The binder covers a patch of helix rich in aromatic side chains, along with the neighbouring loops and a short strand, on an HTH marR-type domain-containing protein from Bacilli. All structures and binding outcomes here are computed; none is measured.

Target sequence: MSFQNGFFHHNLQFSRSFTKKLNEQLAKVDLFHSQWSIVYYLYQFGCSTLVEISTYLDVEKPTVTRTVNRLEELDLIEQIPGKDKRERRIQLTESGLRTYQEAKKVVEEFELQLMSGLAEEDREATLRTLIFLKEKLKQ

Starting binder, a nanobody (VHH): EVQLVESGGGLVQPGRSLTLSCAASGFTSSPPIMGWYRQAPGKQRELVAAIGTDLTKYADSVKGRFTISRDNAKNSIYLQMNSLRPEDTALYYCAASRAFGEWQYWGQGTQVTVSS

Modelled complex:
Amino acid sequence: MSFQNGFFHHNLQFSRSFTKKLNEQLAKVDLFHSQWSIVYYLYQFGCSTLVEISTYLDVEKPTVTRTVNRLEELDLIEQIPGKDKRERRIQLTESGLRTYQEAKKVVEEFELQLMSGLAEEDREATLRTLIFLKEKLKQ
Amino acid sequence: EVQLVESGGGLVQPGRSLTLSCAASGFTSSPPIMGWYRQAPGKQRELVAAIGTDLTKYADSVKGRFTISRDNAKNSIYLQMNSLRPEDTALYYCAASRAFGEWQYWGQGTQVTVSS
């Protein structure tokens, strides 16, 4: 159902615009948003399988695989020997950690400027709405 | 030297709540990644929840019912378990990793039993 004030239209447009601007910022550290998402995840949770990453980020496994392969070519991540050879386990390299730290500064500055002037109550209400709607999509 | 001590387990009725605590000691600095695992009799140990510097993650079976939290000043994590079900019955372990590798440290576990 289309919402009268274009609620979902604006949400889609915001998502596209945010991603475009985020990529412009990430270009300063030679990353794309998809690469950043995986690097950020690995910083937060450490050594992980591609399935764990795919599930958490809600990104299809083939897409995760291609992004991981590229990050490996860039020496930002590495494969770790595991007991289950069917599953690739990966973690950040030292180079990946340094890139994470540089990218984090760029991303946080961008996000802080974008949120500047927005009331905390509006941020909280918007987050609650997005979480509620996301959970409804899983039903 | 390095120790993880769980507490807060017990016997509770279905639908009730429990809070687990894990105190970490012997670290020179707070470990960046901590989490809760559980193991029911005859089953493999499974991740329940993990907490990094900014993000948390949960097993699908506990999303919306369990909440992991962290108090860096006390070097402790907590697991708030609401709406407990018999399927949540297990030995719950705290785990920690310094960074970017496998889980290096494990507690002895605290038993949670959900029964009528």

Residues are numbered sequentially along each chain, not by an antibody scheme.

## Mutant 1: Gly52Gln

What does Gly52Gln do in the binder's CDR2 loop?

Result: The mutant is predicted to bind more weakly than the start. Gly52 only grazes the target's Gln44 and Phe45, and with glutamine the binder cannot be placed reliably. There may be little room for a side chain here.

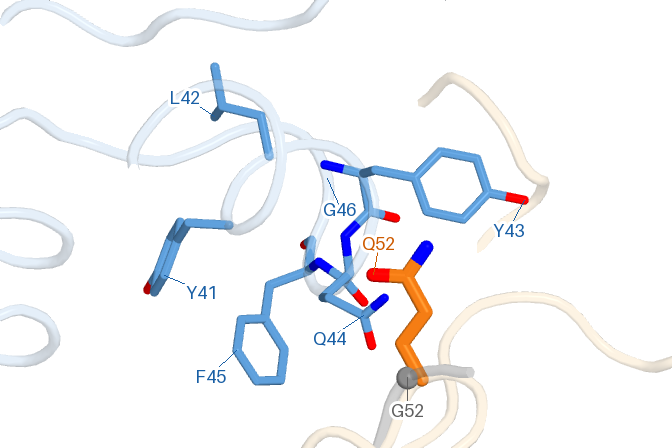
Gly52Gln laid onto the earlier pose, with the old residue in gray, the new in orange and target residues, including Gln44 and Phe45, in blue. The close-ups each come from a single predicted structure, whose polar contacts are dashed; the text counts only contacts that most of the models share.

## Mutant 2: Lys57Tyr

How does the starting design respond to Lys57Tyr in CDR2?

Result: It is predicted to bind far more weakly. Lys57 hydrogen-bonds to the target's Tyr41 and lies against its Phe45 and Tyr56, whereas tyrosine yields no dependable pose. A rigid ring probably cannot mimic lysine's flexible stem and charged tip.

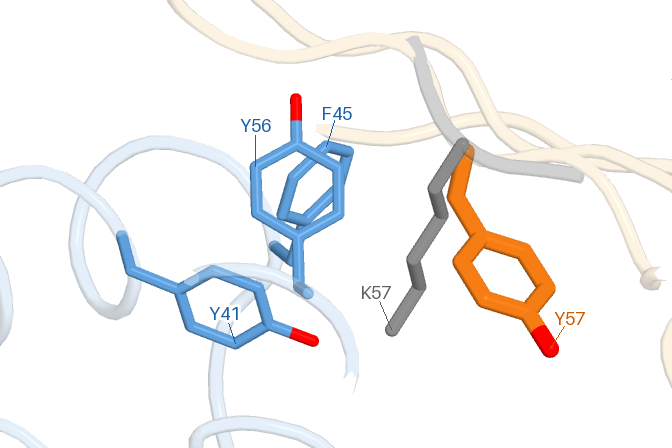
Lys57Tyr overlaid on the earlier pose, beside target Tyr41, Phe45 and Tyr56.

## Mutant 3: Asp54Leu

What if Asp54Leu makes a CDR2 position hydrophobic?

Result: This mutant is predicted to bind much more weakly than the start, and its placement is uncertain. The Asp54 side chain hydrogen-bonds to the target's Tyr40 and Gln44. Leucine branches similarly but cannot make those bonds, which likely explains the loss.

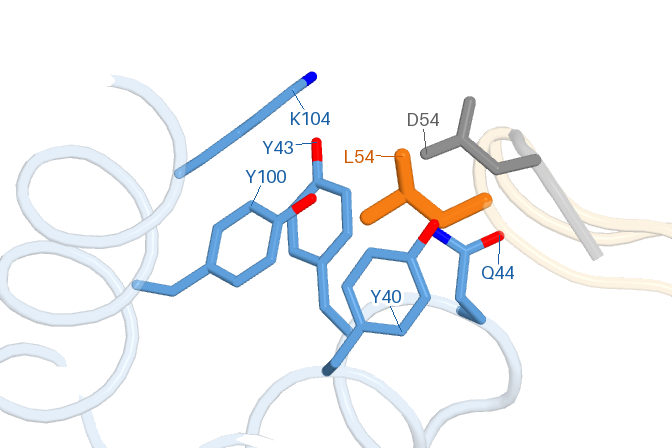
Asp54Leu on the earlier pose, near target Tyr40, Tyr43 and Gln44.

## Mutant 4: Lys57Ile

How does a branched hydrocarbon fare in Lys57Ile?

Result: The binder is predicted to bind far more weakly, so the start remains the best design so far. No reliable pose emerges. Isoleucine cannot hydrogen-bond to the target's Tyr41, and together with the tyrosine mutant this suggests that hydrophobic bulk is not enough.

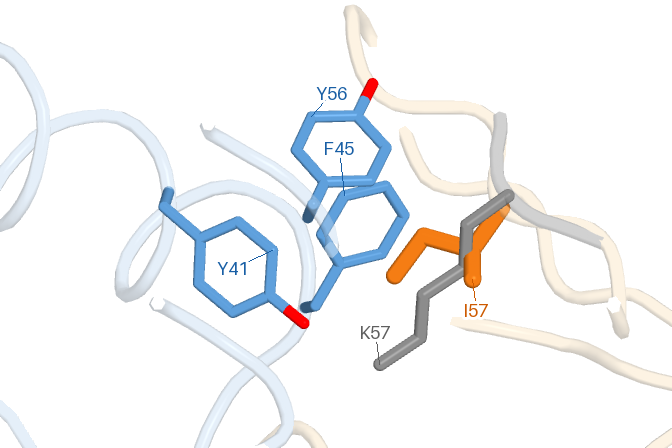
Lys57Ile on the earlier pose, with target Tyr41, Phe45 and Tyr56.

## Mutant 5: Phe100Gly

What happens when Phe100Gly removes a ring from CDR3?

Result: The mutant is predicted to bind more tightly and becomes the best design so far. Phe100 rested against the target's Leu92 and Leu97; Gly100 instead forms a hydrogen bond with Leu92, backbone to backbone. The binder's Gly101 bonds likewise with target Cys47, while its Ala99 and Glu102 gain contact with target Tyr43 and Cys47, respectively. Glycine seems to let the loop settle closer.

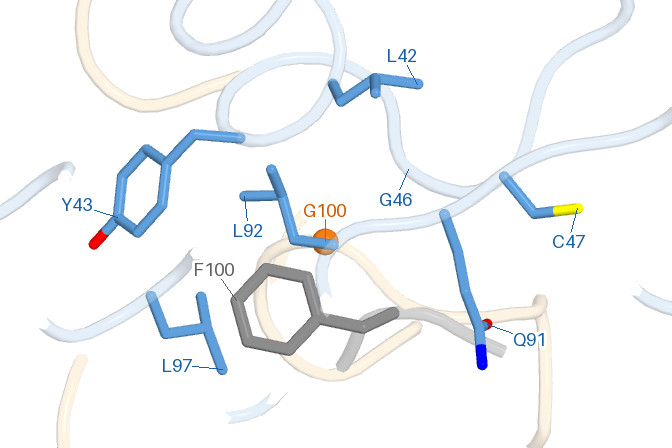
Phe100Gly with target Tyr43, Cys47, Leu92 and Leu97.

## Mutant 6: Leu55Arg and Gly100Val

What comes of pairing Leu55Arg in CDR2 with Gly100Val in CDR3?

Result: The double mutant is predicted to bind far more weakly, and neither mutation is kept. Leu55 sat among the target's Tyr40, Gln44, Phe45 and Tyr56, and Gly100 bonded to its Leu92; the mutant has no trustworthy pose. A charge among the rings or a stiffer CDR3 could be responsible, but this pair cannot separate them.

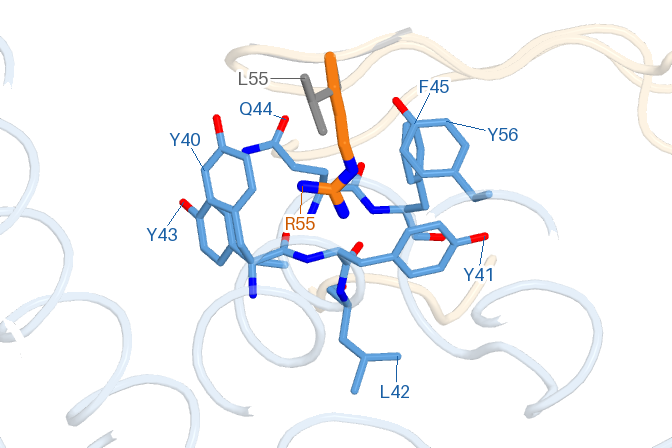
Leu55Arg on the earlier pose, among target Tyr40, Gln44, Phe45 and Tyr56.

## Mutant 7: Ile33Val

What is the effect of trimming one carbon from CDR1 with Ile33Val?

Result: The design is predicted to bind more tightly, and Val33 is carried forward. Like isoleucine, valine touches the target's Gln44 and Phe45, and the binder's adjacent Pro32 now meets target Tyr43. A small shift of CDR1 may account for the gain.

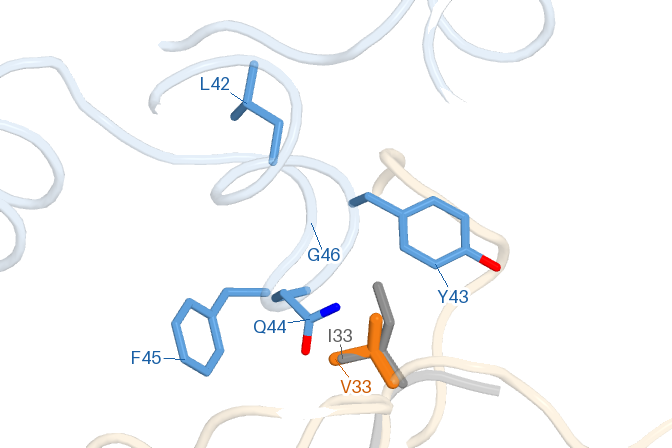
Ile33Val beside target Tyr43, Gln44 and Phe45.

## Mutant 8: Ala50Ile

What follows when Ala50Ile enlarges a CDR2 side chain?

Result: Predicted to bind more tightly, this becomes the best design so far, carrying Val33, Ile50 and Gly100. Both alanine and isoleucine contact the target's Phe45, but isoleucine plausibly covers more of the ring. Elsewhere, binder Glu102 gains a salt bridge to target Arg89, while binder Leu55 loses touch with target Tyr56.

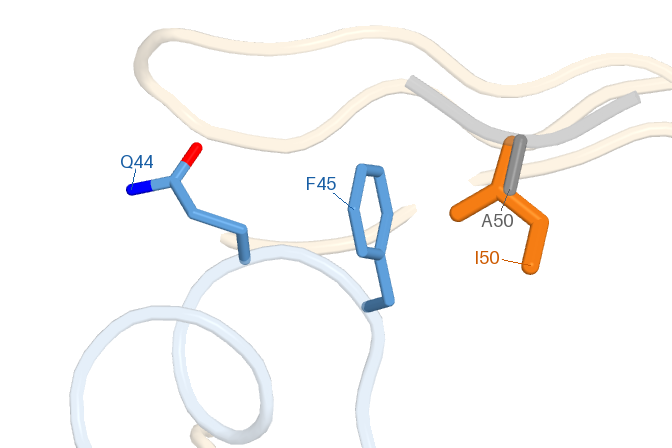
Ala50Ile next to target Gln44 and Phe45.

## Mutant 9: Gly100Leu

How does CDR3 take a hydrophobic side chain in Gly100Leu?

Result: The mutant is predicted to bind far more weakly, so glycine stays. Leucine reaches the target's Leu92, Thr93, Glu94 and Leu97, and binder Leu55 and Thr56 gain contacts with target Tyr56. However, CDR3 loses its backbone bonds to target Leu92 and Cys47, and its Ala99 leaves target Tyr43. In this design, the new packing apparently does not repay those losses.

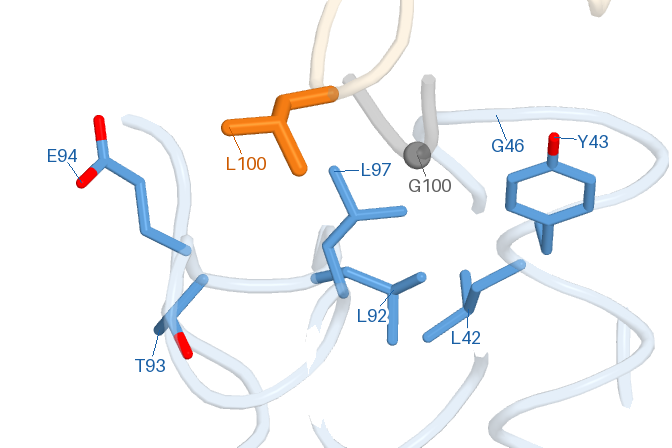
Gly100Leu against target Leu92, Thr93, Glu94 and Leu97.

## Mutant 10: Glu102Ile

What does removing a CDR3 charge with Glu102Ile do?

Result: The binder is predicted to bind more weakly, and Glu102 is retained. Glutamate touches the target's Cys47 and Ile80 and pairs with its Arg89. Isoleucine keeps the Cys47 contact and adds a backbone hydrogen bond to target Gln91, but the lost salt bridge probably matters more.

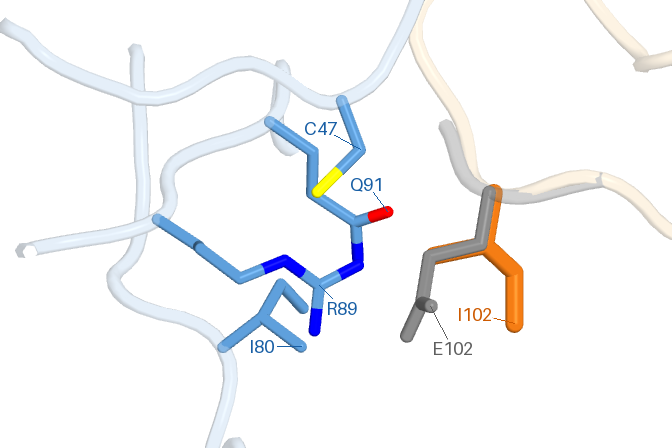
Glu102Ile with target Cys47, Ile80, Arg89 and Gln91.

## Mutant 11: Pro32Tyr and Gly52Gln

How do Pro32Tyr in CDR1 and Gly52Gln in CDR2 behave together?

Result: The mutant is predicted to bind much more weakly and is set aside. Pro32 lay against target Tyr43, and Gly52 brushed target Gln44. The binder now docks differently, with Tyr32 on the target's Ile131 and Gln52 on its Tyr56. The added bulk may prevent the earlier fit; Gly52Gln was unfavourable alone, but the share due to Pro32Tyr is unknown.

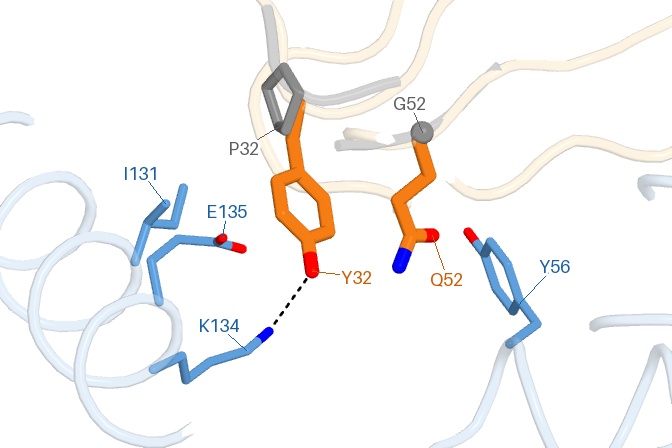
Pro32Tyr and Gly52Gln, with the old binder laid onto the new pose, near target Tyr56 and Ile131.

## Mutant 12: Gly101Val

What changes when Gly101Val adds a branched side chain to CDR3?

Result: It is predicted to bind more weakly than the best design so far. Valine contacts the target's Gln91 but lacks glycine's backbone bond to its Cys47. Binder Pro32 also leaves target Tyr43, although Leu55 regains target Tyr56. Valine may resist the backbone shape that the Cys47 bond requires.

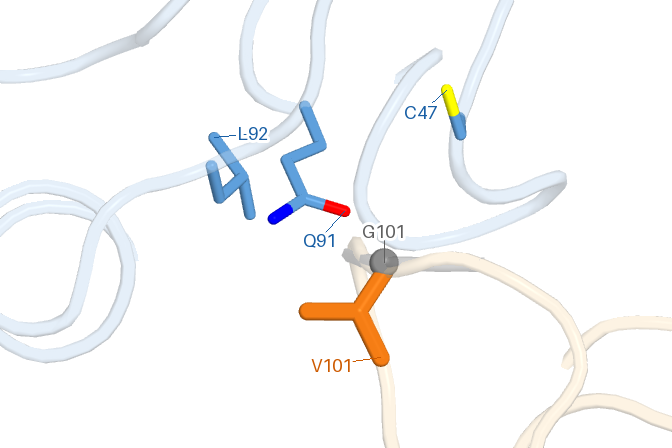
Gly101Val beside target Cys47, Gln91 and Leu92.

## Mutant 13: Leu55Arg

What does Leu55Arg do by itself?

Result: This mutant is predicted to bind far more weakly, and leucine stays. Leu55 nestles against the target's Tyr40, Gln44 and Phe45, its backbone bonding to Gln44; with arginine, no convincing pose is found. This largely aromatic site seems to suit a compact hydrocarbon, so Leu55Arg could have been enough to cause the loss in mutant 6.

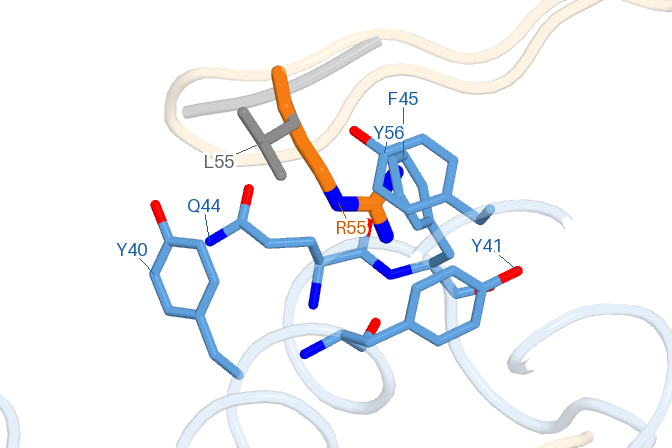
Leu55Arg overlaid on the earlier pose, with target Tyr40, Gln44 and Phe45.

## Mutant 14: Arg98Met and Gly101Phe

What if Arg98Met and Gly101Phe make CDR3 more hydrophobic?

Result: The design is predicted to bind far more weakly, and both mutations are dropped. Arg98 hydrogen-bonded to the target's Gln91 and Leu92 backbone, and Gly101 to its Cys47 backbone. The mutant cannot be positioned with confidence. Losing these polar links is a plausible cause, though neither mutation was tested alone.

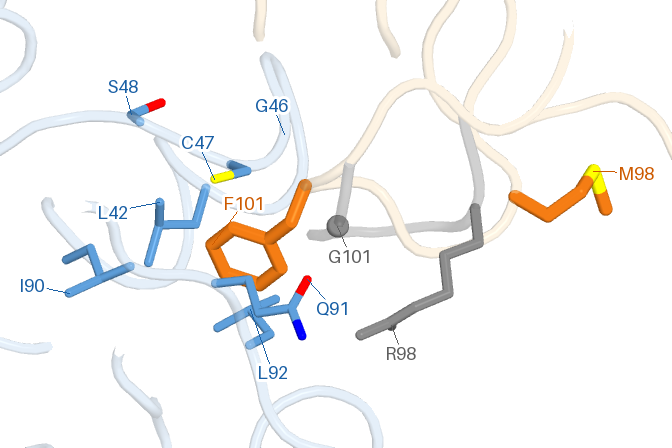
Arg98Met and Gly101Phe on the earlier pose, near target Cys47, Gln91 and Leu92.

## Mutant 15: Val33Arg and Gly100Leu

What comes of combining Val33Arg in CDR1 with Gly100Leu in CDR3?

Result: The double mutant is predicted to bind more tightly, and both mutations are kept. Arg33 preserves valine's contacts with the target's Gln44 and Phe45, reaches its Gly46 and hydrogen-bonds to its Tyr43 backbone. Leu100 trades glycine's backbone bond for packing against target Leu92, Glu94 and Leu97. As in mutant 9, binder Ala99 and Gly101 let go of target Tyr43 and Cys47, while Leu55 and Thr56 engage target Tyr56. Only Arg33 distinguishes this design from that mutant, so it makes the difference when leucine is present, perhaps through its new hydrogen bond. Its effect alongside Gly100 is untested.

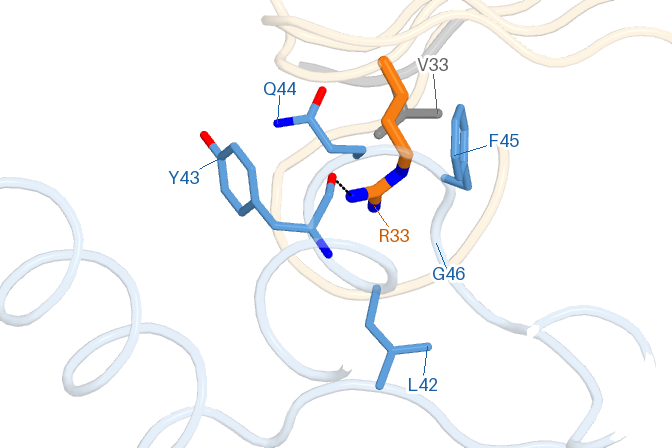
Val33Arg with target Tyr43, Gln44, Phe45 and Gly46.

## Mutant 16: Lys57Glu

How does reversing a CDR2 charge with Lys57Glu play out?

Result: The mutant is predicted to bind more weakly, so lysine remains. Glutamate still lies against the target's Phe45 and Tyr56 but loses the hydrogen bond to its Tyr41. A flexible stem appears to preserve the packing, while the bond seems to need lysine's tip.

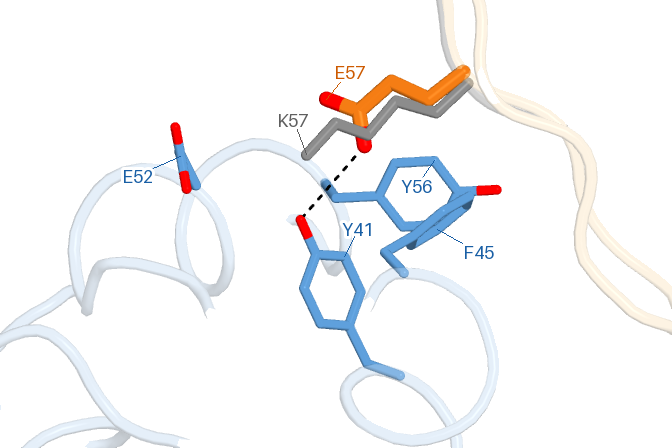
Lys57Glu among target Tyr41, Phe45, Glu52 and Tyr56.

## Which design ranks highest?

Mutant 15 does. It differs from the start by Ile33Arg, Ala50Ile and Phe100Leu and is predicted to bind far more tightly, with a confidently modelled interface.

Final sequence: EVQLVESGGGLVQPGRSLTLSCAASGFTSSPPRMGWYRQAPGKQRELVAIIGTDLTKYADSVKGRFTISRDNAKNSIYLQMNSLRPEDTALYYCAASRALGEWQYWGQGTQVTVSS

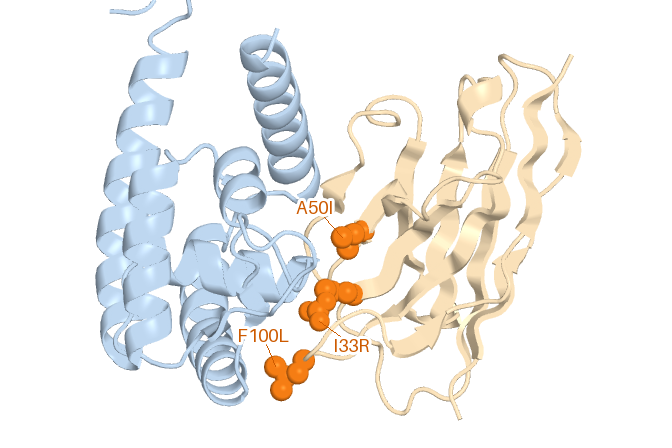
The final complex, with the target in pale blue, the binder in pale orange and the side chains that differ from the start as orange spheres.

## What does this target want from a binder?

The predictions favor a CDR2 fitted closely to the target's Tyr40, Tyr41, Gln44, Phe45 and Tyr56. On the binder, that means hydrogen-bonding side chains at Thr53 and Asp54, hydrophobic ones at Ile50 and Leu55, a tiny Gly52, and a long, flexible donor at Lys57.

In CDR3, they favor Gly101 and an acidic Glu102 facing the target's Arg89. Binder positions 33 and 100 are best chosen together: with Val33, glycine at 100 and its backbone bonding are preferred to leucine, yet Arg33 with Leu100 ranks higher still.

The predictions argue against glutamine at binder position 52, arginine at 55, tyrosine, isoleucine or glutamate at 57, and valine at 101. They also disfavor exchanging the polar contacts of Asp54 or Glu102 for hydrophobic bulk.